Review of a minibinder series against a bacterial DinB-like domain

The target is a DinB-like domain-containing protein from Bacteria, and the binder is a minibinder of 71 residues.

Target sequence: MDEYSLHALQSGPKIVERILRVFPHDRLDDRIDSDRFTAREVVSHLADYEQTVLDRIRVANTNPGRAVPDYDADEHANAHHFGEKEVFHEAEVYESRRGMTIDYLNELESSDYSKTFVWNGKEISIADYLCHVLKHDLNHLEQISSYLATEAATLT

Starting binder, the first reference: MEIEEIFKMSRKELEEELEDLARENRPSSDGKRFKHIFELLRYIAEDDPDDEDVREILIELIIQLRVVFKN

Every structure and every effect on binding described here was computed by a structure prediction model scoring the interface; nothing was measured.

According to the prediction, p.Tyr43His/p.Gln64Asn makes the binder worse at holding the target, so the reference stays as it is. Tyr43, on the binder's helix 3, packs on target Leu148, Ala149 and Ala152; His43 keeps no steady contact. On helix 4, Gln64 packs on target Leu138, while Asn64 turns to Ala8 and hydrogen-bonds to Ser11. The binder's Glu60 also loses its salt bridge with target Lys14. A likely reason is that the smaller side chains cover less of the target's nonpolar surface, but the two mutations are not separated.

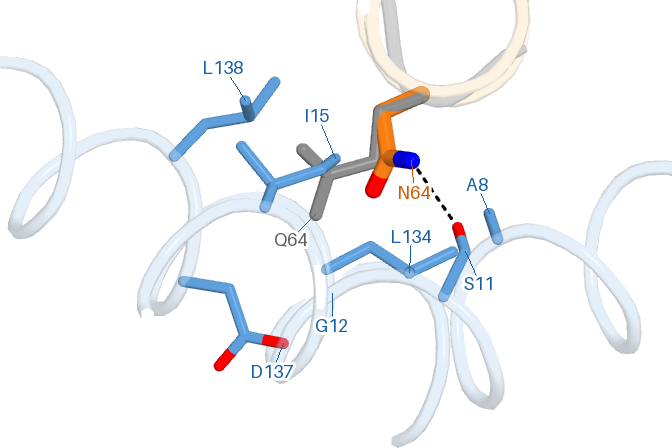
Close-up of p.Gln64Asn, old side chain gray, new one orange, with target residues including Ala8, Ser11, Leu134 and Leu138 in blue. Dashes in these pictures mark polar contacts in a single prediction; the text follows the consensus of the predictions, so the two can differ.

Note re p.Arg33Asn/p.Val67Trp: the pair weakens predicted affinity for the target, and the reference is kept. Arg33, on helix 3, only grazes target Asn139 and Glu142, and Asn33 touches nothing steadily. On helix 4, Val67 packs on target Tyr4, Ser5 and Ala8. Trp67 gives up Ala8 but reaches Cys131 and Leu134 and hydrogen-bonds to Ser5. Elsewhere, the binder's Asp51 gains a salt bridge with target Arg18. On paper these are mostly gains, so the contacts do not explain the result.

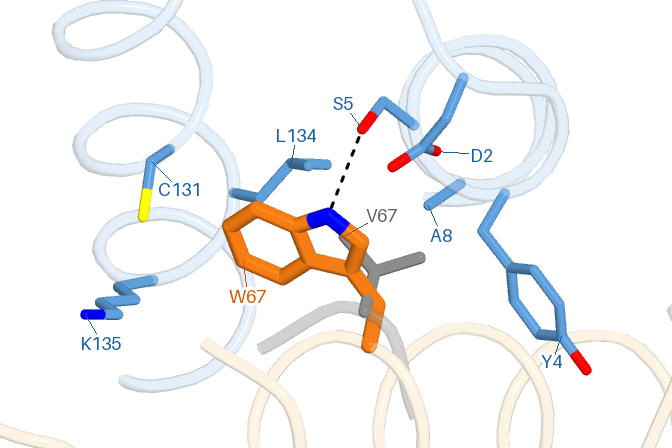
Close-up of p.Val67Trp with target residues including Tyr4, Ser5, Ala8, Cys131 and Leu134.

With p.Arg33Lys/p.Tyr43Leu, modelled binding comes out weaker than for the reference, which is retained. Lys33 gains a hydrogen bond to target Asn139, where Arg33 made only marginal contact. Leu43, however, loses everything Tyr43 packs on: target Leu148, Ala149 and Ala152. The binder's Ile37 also comes away from target Leu138. The new hydrogen bond apparently does not make up for the lost packing, perhaps because leucine lacks the reach of tyrosine's larger ring.

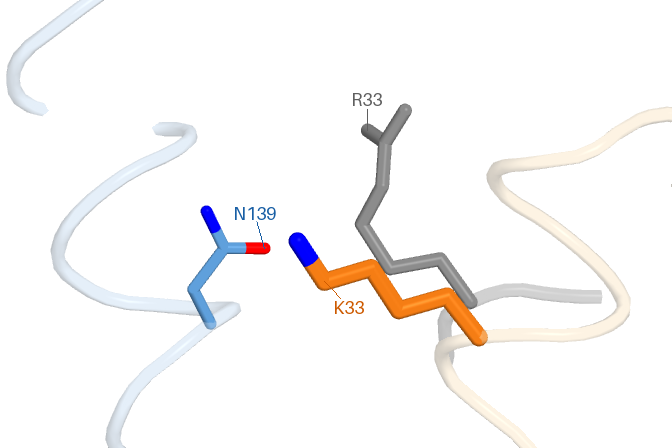
Close-up of p.Arg33Lys with target residue Asn139.

In the model, p.Phe7Tyr/p.Lys35Pro seems to leave affinity intact; being no better, it is not carried forward. Phe7, on helix 1, packs on target His7, and Tyr7 does the same while adding a hydrogen bond to it. On helix 3, Lys35 sits at the edge of target Glu142, and Pro35 packs on it. The binder's Glu60 gains a backbone hydrogen bond to target Ser11 but no longer packs on His7. The added polar contact may be offset by that loss, or one mutation may mask the other.

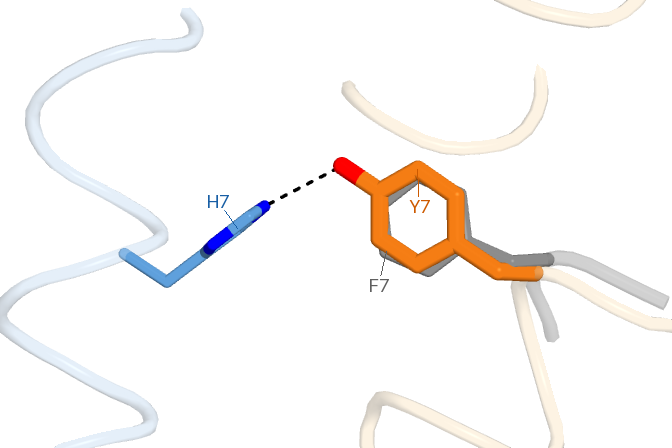
Close-up of p.Phe7Tyr with target residue His7.

Binding to the target under p.Asp47Arg/p.Glu60Tyr/p.Ile63Thr is predicted to be improved, and this triple mutant becomes the reference. On helix 4, Glu60 hydrogen-bonds to target His7 and Ser11 and forms a salt bridge with Lys14. Tyr60 gives these up and packs on Ser11, Ile15 and Leu141. Thr63 keeps only Tyr4 of the three residues Ile63 packs on, losing His7 and Ala8. Residue 47, on helix 3, has no steady contact before or after. Binder Leu41 now reaches target Ile15 and Ile19, and Ile44 reaches Ile19. An uncharged aromatic ring probably suits this largely nonpolar patch better than an acid, though the three mutations are not isolated.

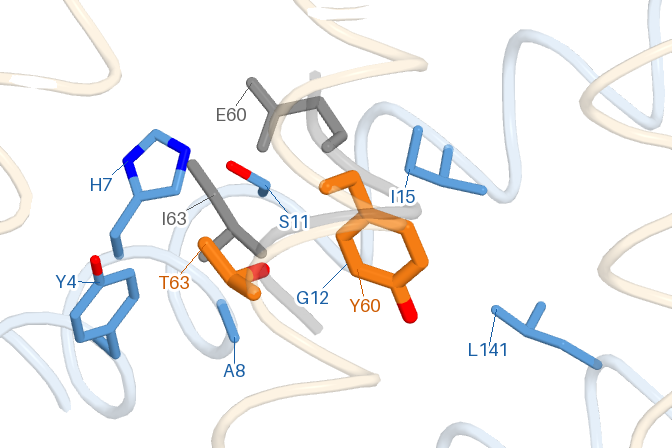
Close-up of p.Glu60Tyr and p.Ile63Thr with target residues including Tyr4, His7, Ser11, Ile15 and Leu141.

According to the prediction, p.Ile6Leu/p.Leu40Val/p.Arg66Lys makes the binder worse at holding the target, so it is set aside. Leu6 on helix 1 and Lys66 on helix 4 both still pack on target Tyr4, as Ile6 and Arg66 do. The visible change is on helix 3: Leu40 packs on target Ile19, Ser145 and Leu148, and Val40 loses Ile19. The binder's Ile37 also lets go of target Leu138 and Glu142. Valine's smaller side chain may fill this spot less well.

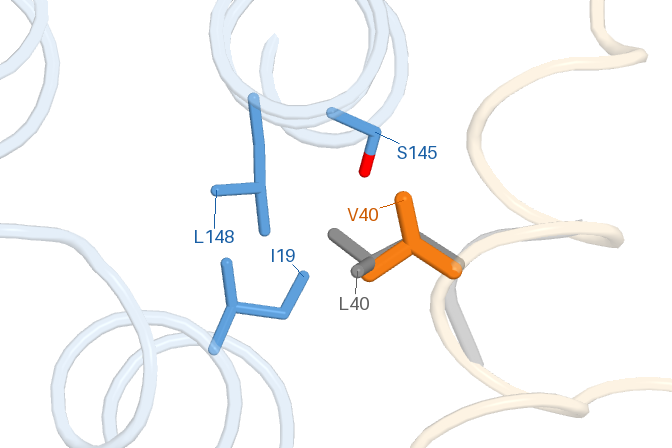
Close-up of p.Leu40Val with target residues Ile19, Ser145 and Leu148.

Note re p.Glu2Ser/p.Gln64Leu/p.Arg66Lys: the combination leaves predicted affinity for the target as is, and the reference does not change. Ser2, in the loop at the binder's start, skirts target Tyr4 just as Glu2 does, and Lys66 still packs on that tyrosine. Gln64 packs on target Leu138; Leu64 makes only marginal contact with Leu138 and Ala8. Tyr60 gains target Ala8, while the binder's Asp30 loses its salt bridge with target Lys135. These small gains and losses may simply balance.

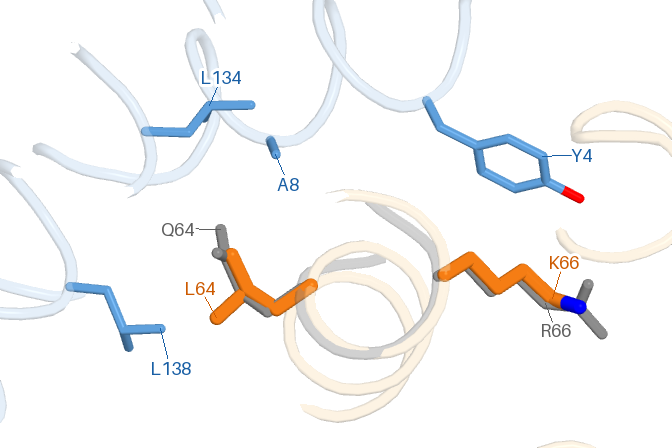
Close-up of p.Gln64Leu and p.Arg66Lys with target residues Tyr4, Ala8, Leu134 and Leu138.

With p.Glu4Ser/p.Ile44Val/p.Arg66Lys, computed binding comes out weaker than for the reference, which stands. On helix 1, Glu4 lies close to target Glu3, a like charge, and Ser4 removes that clash. On helix 3, Ile44 packs on target Ile19 and Val22, and Val44 makes neither contact steadily. Lys66 again keeps Tyr4. Relieving the repulsion does not rescue the variant, and the loss of nonpolar contact by the smaller valine is the likelier cause.

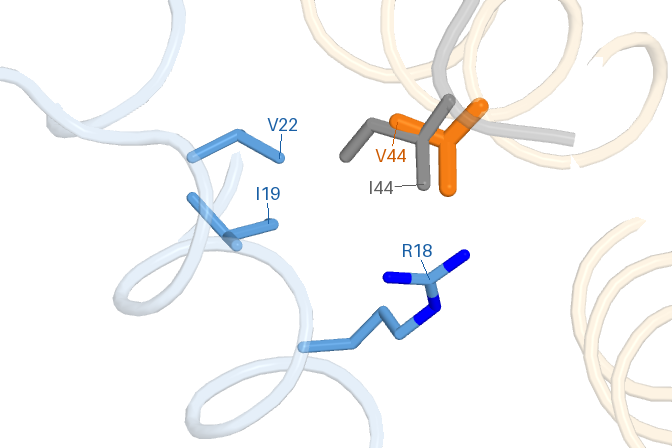
Close-up of p.Ile44Val with target residues Arg18, Ile19 and Val22.

In the model, p.Phe34Leu/p.His36Lys/p.Ile44Glu seems to diminish affinity, and it is not adopted. All three positions are on helix 3. Phe34 packs on target Lys135, Leu138, Asn139 and Glu142, while Leu34 keeps only Leu138. His36 hydrogen-bonds to target Glu142 and packs on it, Ser145 and Ser146; Lys36 has no steady contact. Glu44 still packs on target Val22 but loses Ile19. The binder's Arg33 gains a salt bridge with target Glu142, evidently too little to compensate. A charge at 44, beside nonpolar residues, is probably unwelcome, but the blame cannot be divided among the three.

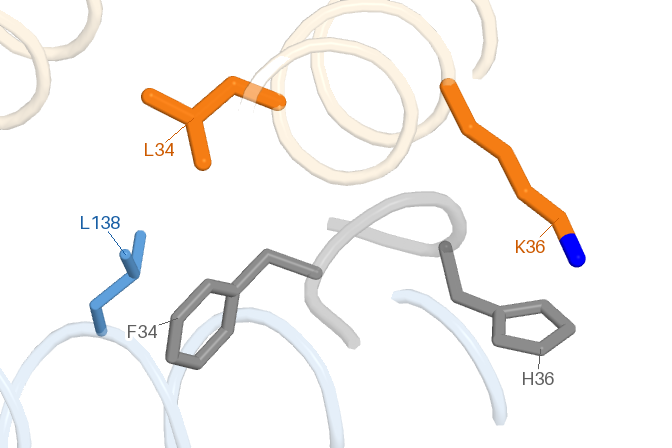
Close-up of p.His36Lys and p.Phe34Leu, the old binder laid onto the new pose, with target residue Leu138.

Binding to the target under p.Tyr43Arg/p.Arg66Lys is predicted to be impaired, and the reference remains. In the current reference Tyr43 has no steady target contact, and neither does Arg43. Lys66 packs on target Tyr4 as Arg66 does. Tyr60 even gains target Ala8 and Gly12, and Gln64 gains Leu134, against one loss, Ile44 from Val22. The contacts do not account for the drop.

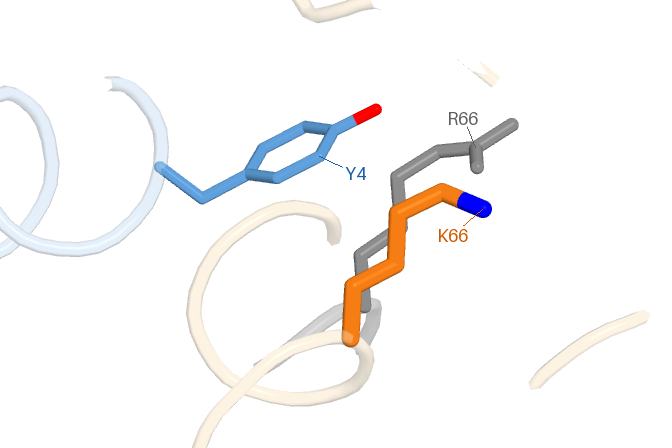
Close-up of p.Arg66Lys with target residue Tyr4.

According to the prediction, p.Glu2Trp/p.Glu4Leu/p.Ile37Phe makes the binder worse at holding the target, and it is dropped. Trp2 now packs on target Tyr4, and Leu4 removes the like charge near target Glu3. On helix 3, Phe37 packs on the same target residues as Ile37, Leu138, Leu141 and Glu142, but the backbone hydrogen bond to Glu142 is gone. So are Met1's backbone hydrogen bond to target Tyr4, Asp30's salt bridge with Lys135 and Phe34's packing on Leu138. The bulkier side chains may disturb the fit around them, though which one matters is unresolved.

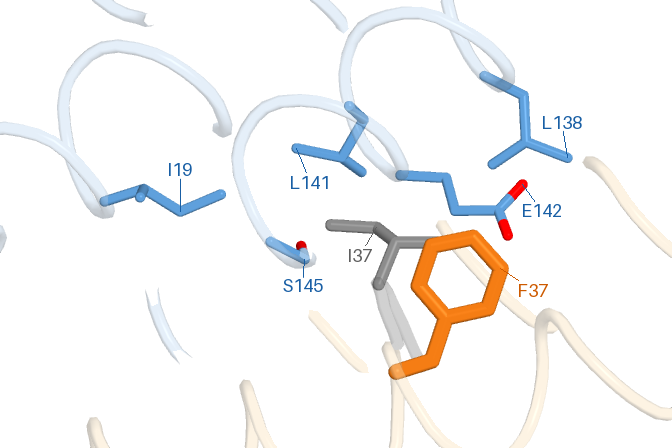
Close-up of p.Ile37Phe with target residues including Ile19, Leu138, Leu141 and Glu142.

Note re p.Arg33Ile/p.Phe34Tyr/p.Leu40Val: together they weaken predicted affinity for the target, so the reference holds. Arg33 hydrogen-bonds to target Asn139 but lies near the like charge of target Arg36; Ile33 instead packs on Leu138. Tyr34 loses all four target residues that Phe34 packs on. Val40 keeps target Ile19 and Ser145 but loses Leu148. The added hydroxyl may make residue 34 less suited to its nonpolar contacts, yet any of the three could contribute.

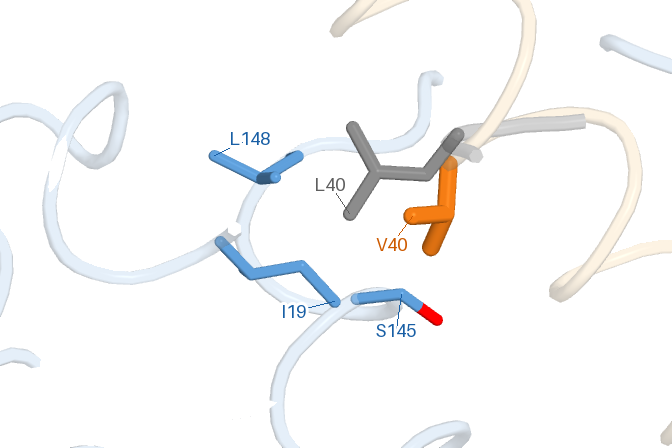
Close-up of p.Leu40Val with target residues Ile19, Ser145 and Leu148.

With p.Leu40Val/p.Ile59Leu, modelled binding comes out weaker than for the reference, which is unchanged. On helix 4, Leu59 packs on target His7 just as Ile59 does. Val40 holds Ser145 and Leu148 but loses Ile19, and the binder's Ile37 no longer packs on target Glu142. Tyr60 gains target Gly12 and Thr63 gains His7, without reversing the result. The smaller residue at 40 is the more visible weakness.

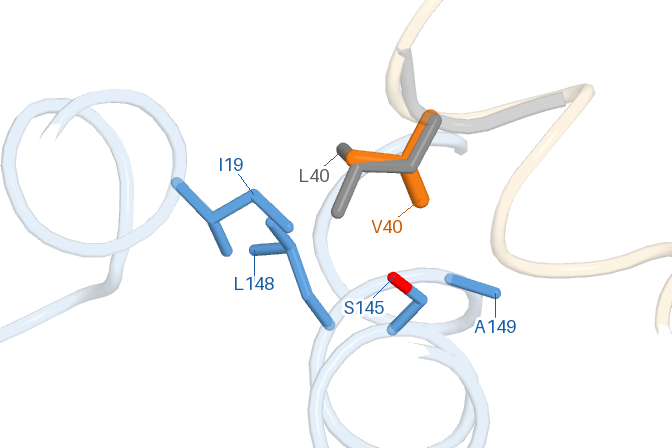
Close-up of p.Leu40Val with target residues Ile19, Ser145, Leu148 and Ala149.

In the model, p.Arg26Lys/p.Leu40Val seems to diminish affinity, and the reference is kept. Residue 26 lies in a loop and has no steady target contact as either arginine or lysine, so attention falls on position 40. Val40 exchanges target Ile19 for Ala149 while keeping Ser145 and Leu148, and Ile37 again loses Glu142. This fits the idea that valine is slightly too small here.

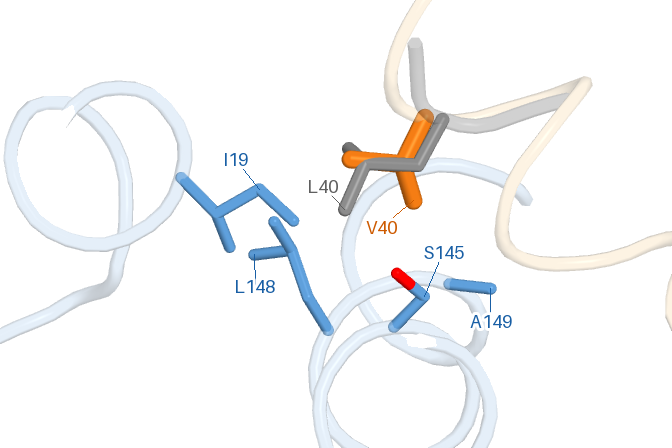
Close-up of p.Leu40Val with target residues Ile19, Ser145, Leu148 and Ala149.

Binding to the target under p.Glu2Ser/p.Arg33Ile is predicted to be improved, and the double mutant becomes the reference. Ser2 still makes only light contact, with target Glu3 and Tyr4. Ile33 trades the hydrogen bond to Asn139 for packing on Leu138 and takes a positive charge away from target Arg36. The binder also shifts on the target: Leu40 gains Leu141, and Tyr43 hydrogen-bonds to the backbone of Val22, while Asp30 loses Lys135 and Phe34 loses Leu138 and Asn139. Removing the like charge is a plausible benefit, but the shift and the paired mutation leave the cause open.

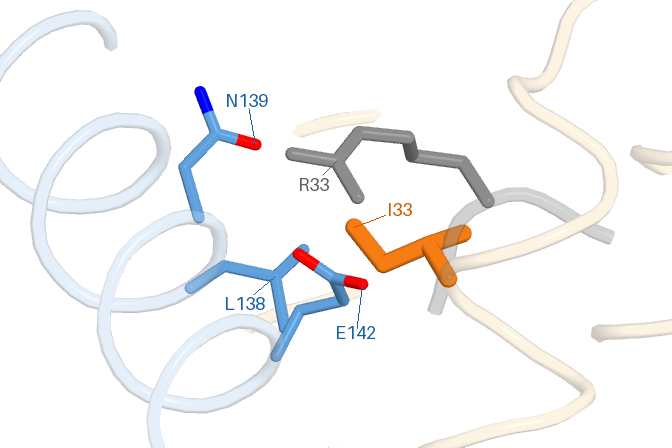
Close-up of p.Arg33Ile with target residues Leu138, Asn139 and Glu142.

According to the prediction, p.Asp53Asn/p.Gln64Leu makes the binder better at holding the target, and it becomes the reference. At the start of helix 4, Asp53 packs on target Arg18 and makes a backbone hydrogen bond to it; Asn53 keeps only the packing. Gln64 hydrogen-bonds to the backbone of target Leu134 and packs on Leu138, whereas Leu64 packs on Ala8, Leu134 and Leu138. A nonpolar side chain probably suits these neighbors better, although the contribution of residue 53 is not isolated.

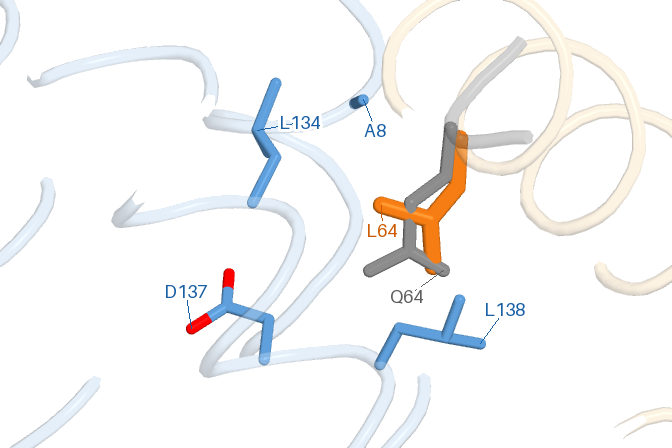
Close-up of p.Gln64Leu with target residues Ala8, Leu134, Asp137 and Leu138.

This is the best design of the series, predicted to bind far better than the starting one. It carries p.Glu2Ser, p.Arg33Ile, p.Asp47Arg, p.Asp53Asn, p.Glu60Tyr, p.Ile63Thr and p.Gln64Leu.

Best binder sequence: MSIEEIFKMSRKELEEELEDLARENRPSSDGKIFKHIFELLRYIAERDPDDENVREILIYLITLLRVVFKN

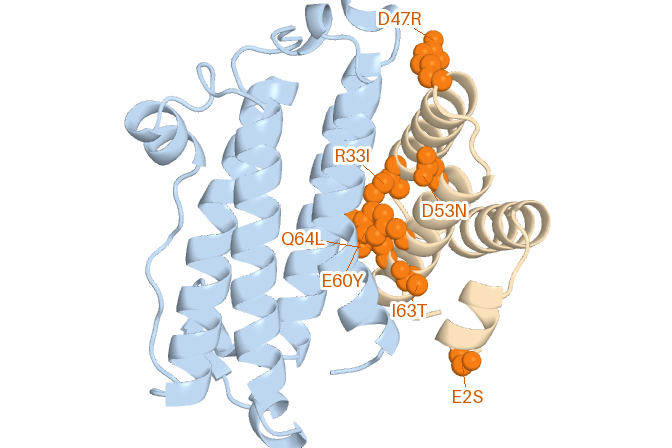
The whole final complex, target pale blue and binder pale orange, with the side chains that differ from the start as orange spheres.

What the predictions favor is a mostly nonpolar face on the binder's helices 3 and 4, with polar contacts around it. On helix 3, keep leucine at 40, facing target Ile19, Leu141 and Ser145: valine accompanies a weaker prediction every time it appears, though never alone. Keep isoleucine at 37 and 44, phenylalanine at 34 and histidine at 36, since every replacement tried there falls in a weaker variant, always in company. Tyrosine at 43 also looks worth keeping; histidine, leucine and arginine all coincide with losses, not always for visible reasons.

On helix 4, the predictions favor tyrosine at 60, against target Ala8, Ser11, Gly12 and Ile15, and leucine at 64, against Ala8, Leu134 and Leu138. Leucine at 64 is neutral in one combination and favorable in another, so its value may depend on how the binder sits. The same caution applies to isoleucine at 33, which appears in both a weaker and a stronger variant. Valine at 67 is safer than tryptophan on present evidence.

Charge is best placed at the edges. In the best design, the binder's Glu56 forms a salt bridge with target Arg18, and Arg66 hydrogen-bonds to target Tyr4; lysine at 66 keeps the tyrosine contact but shows no clear advantage. Avoid trimming the nonpolar side chains of helix 3, putting a charge at 44, or counting on one new hydrogen bond to repay lost packing.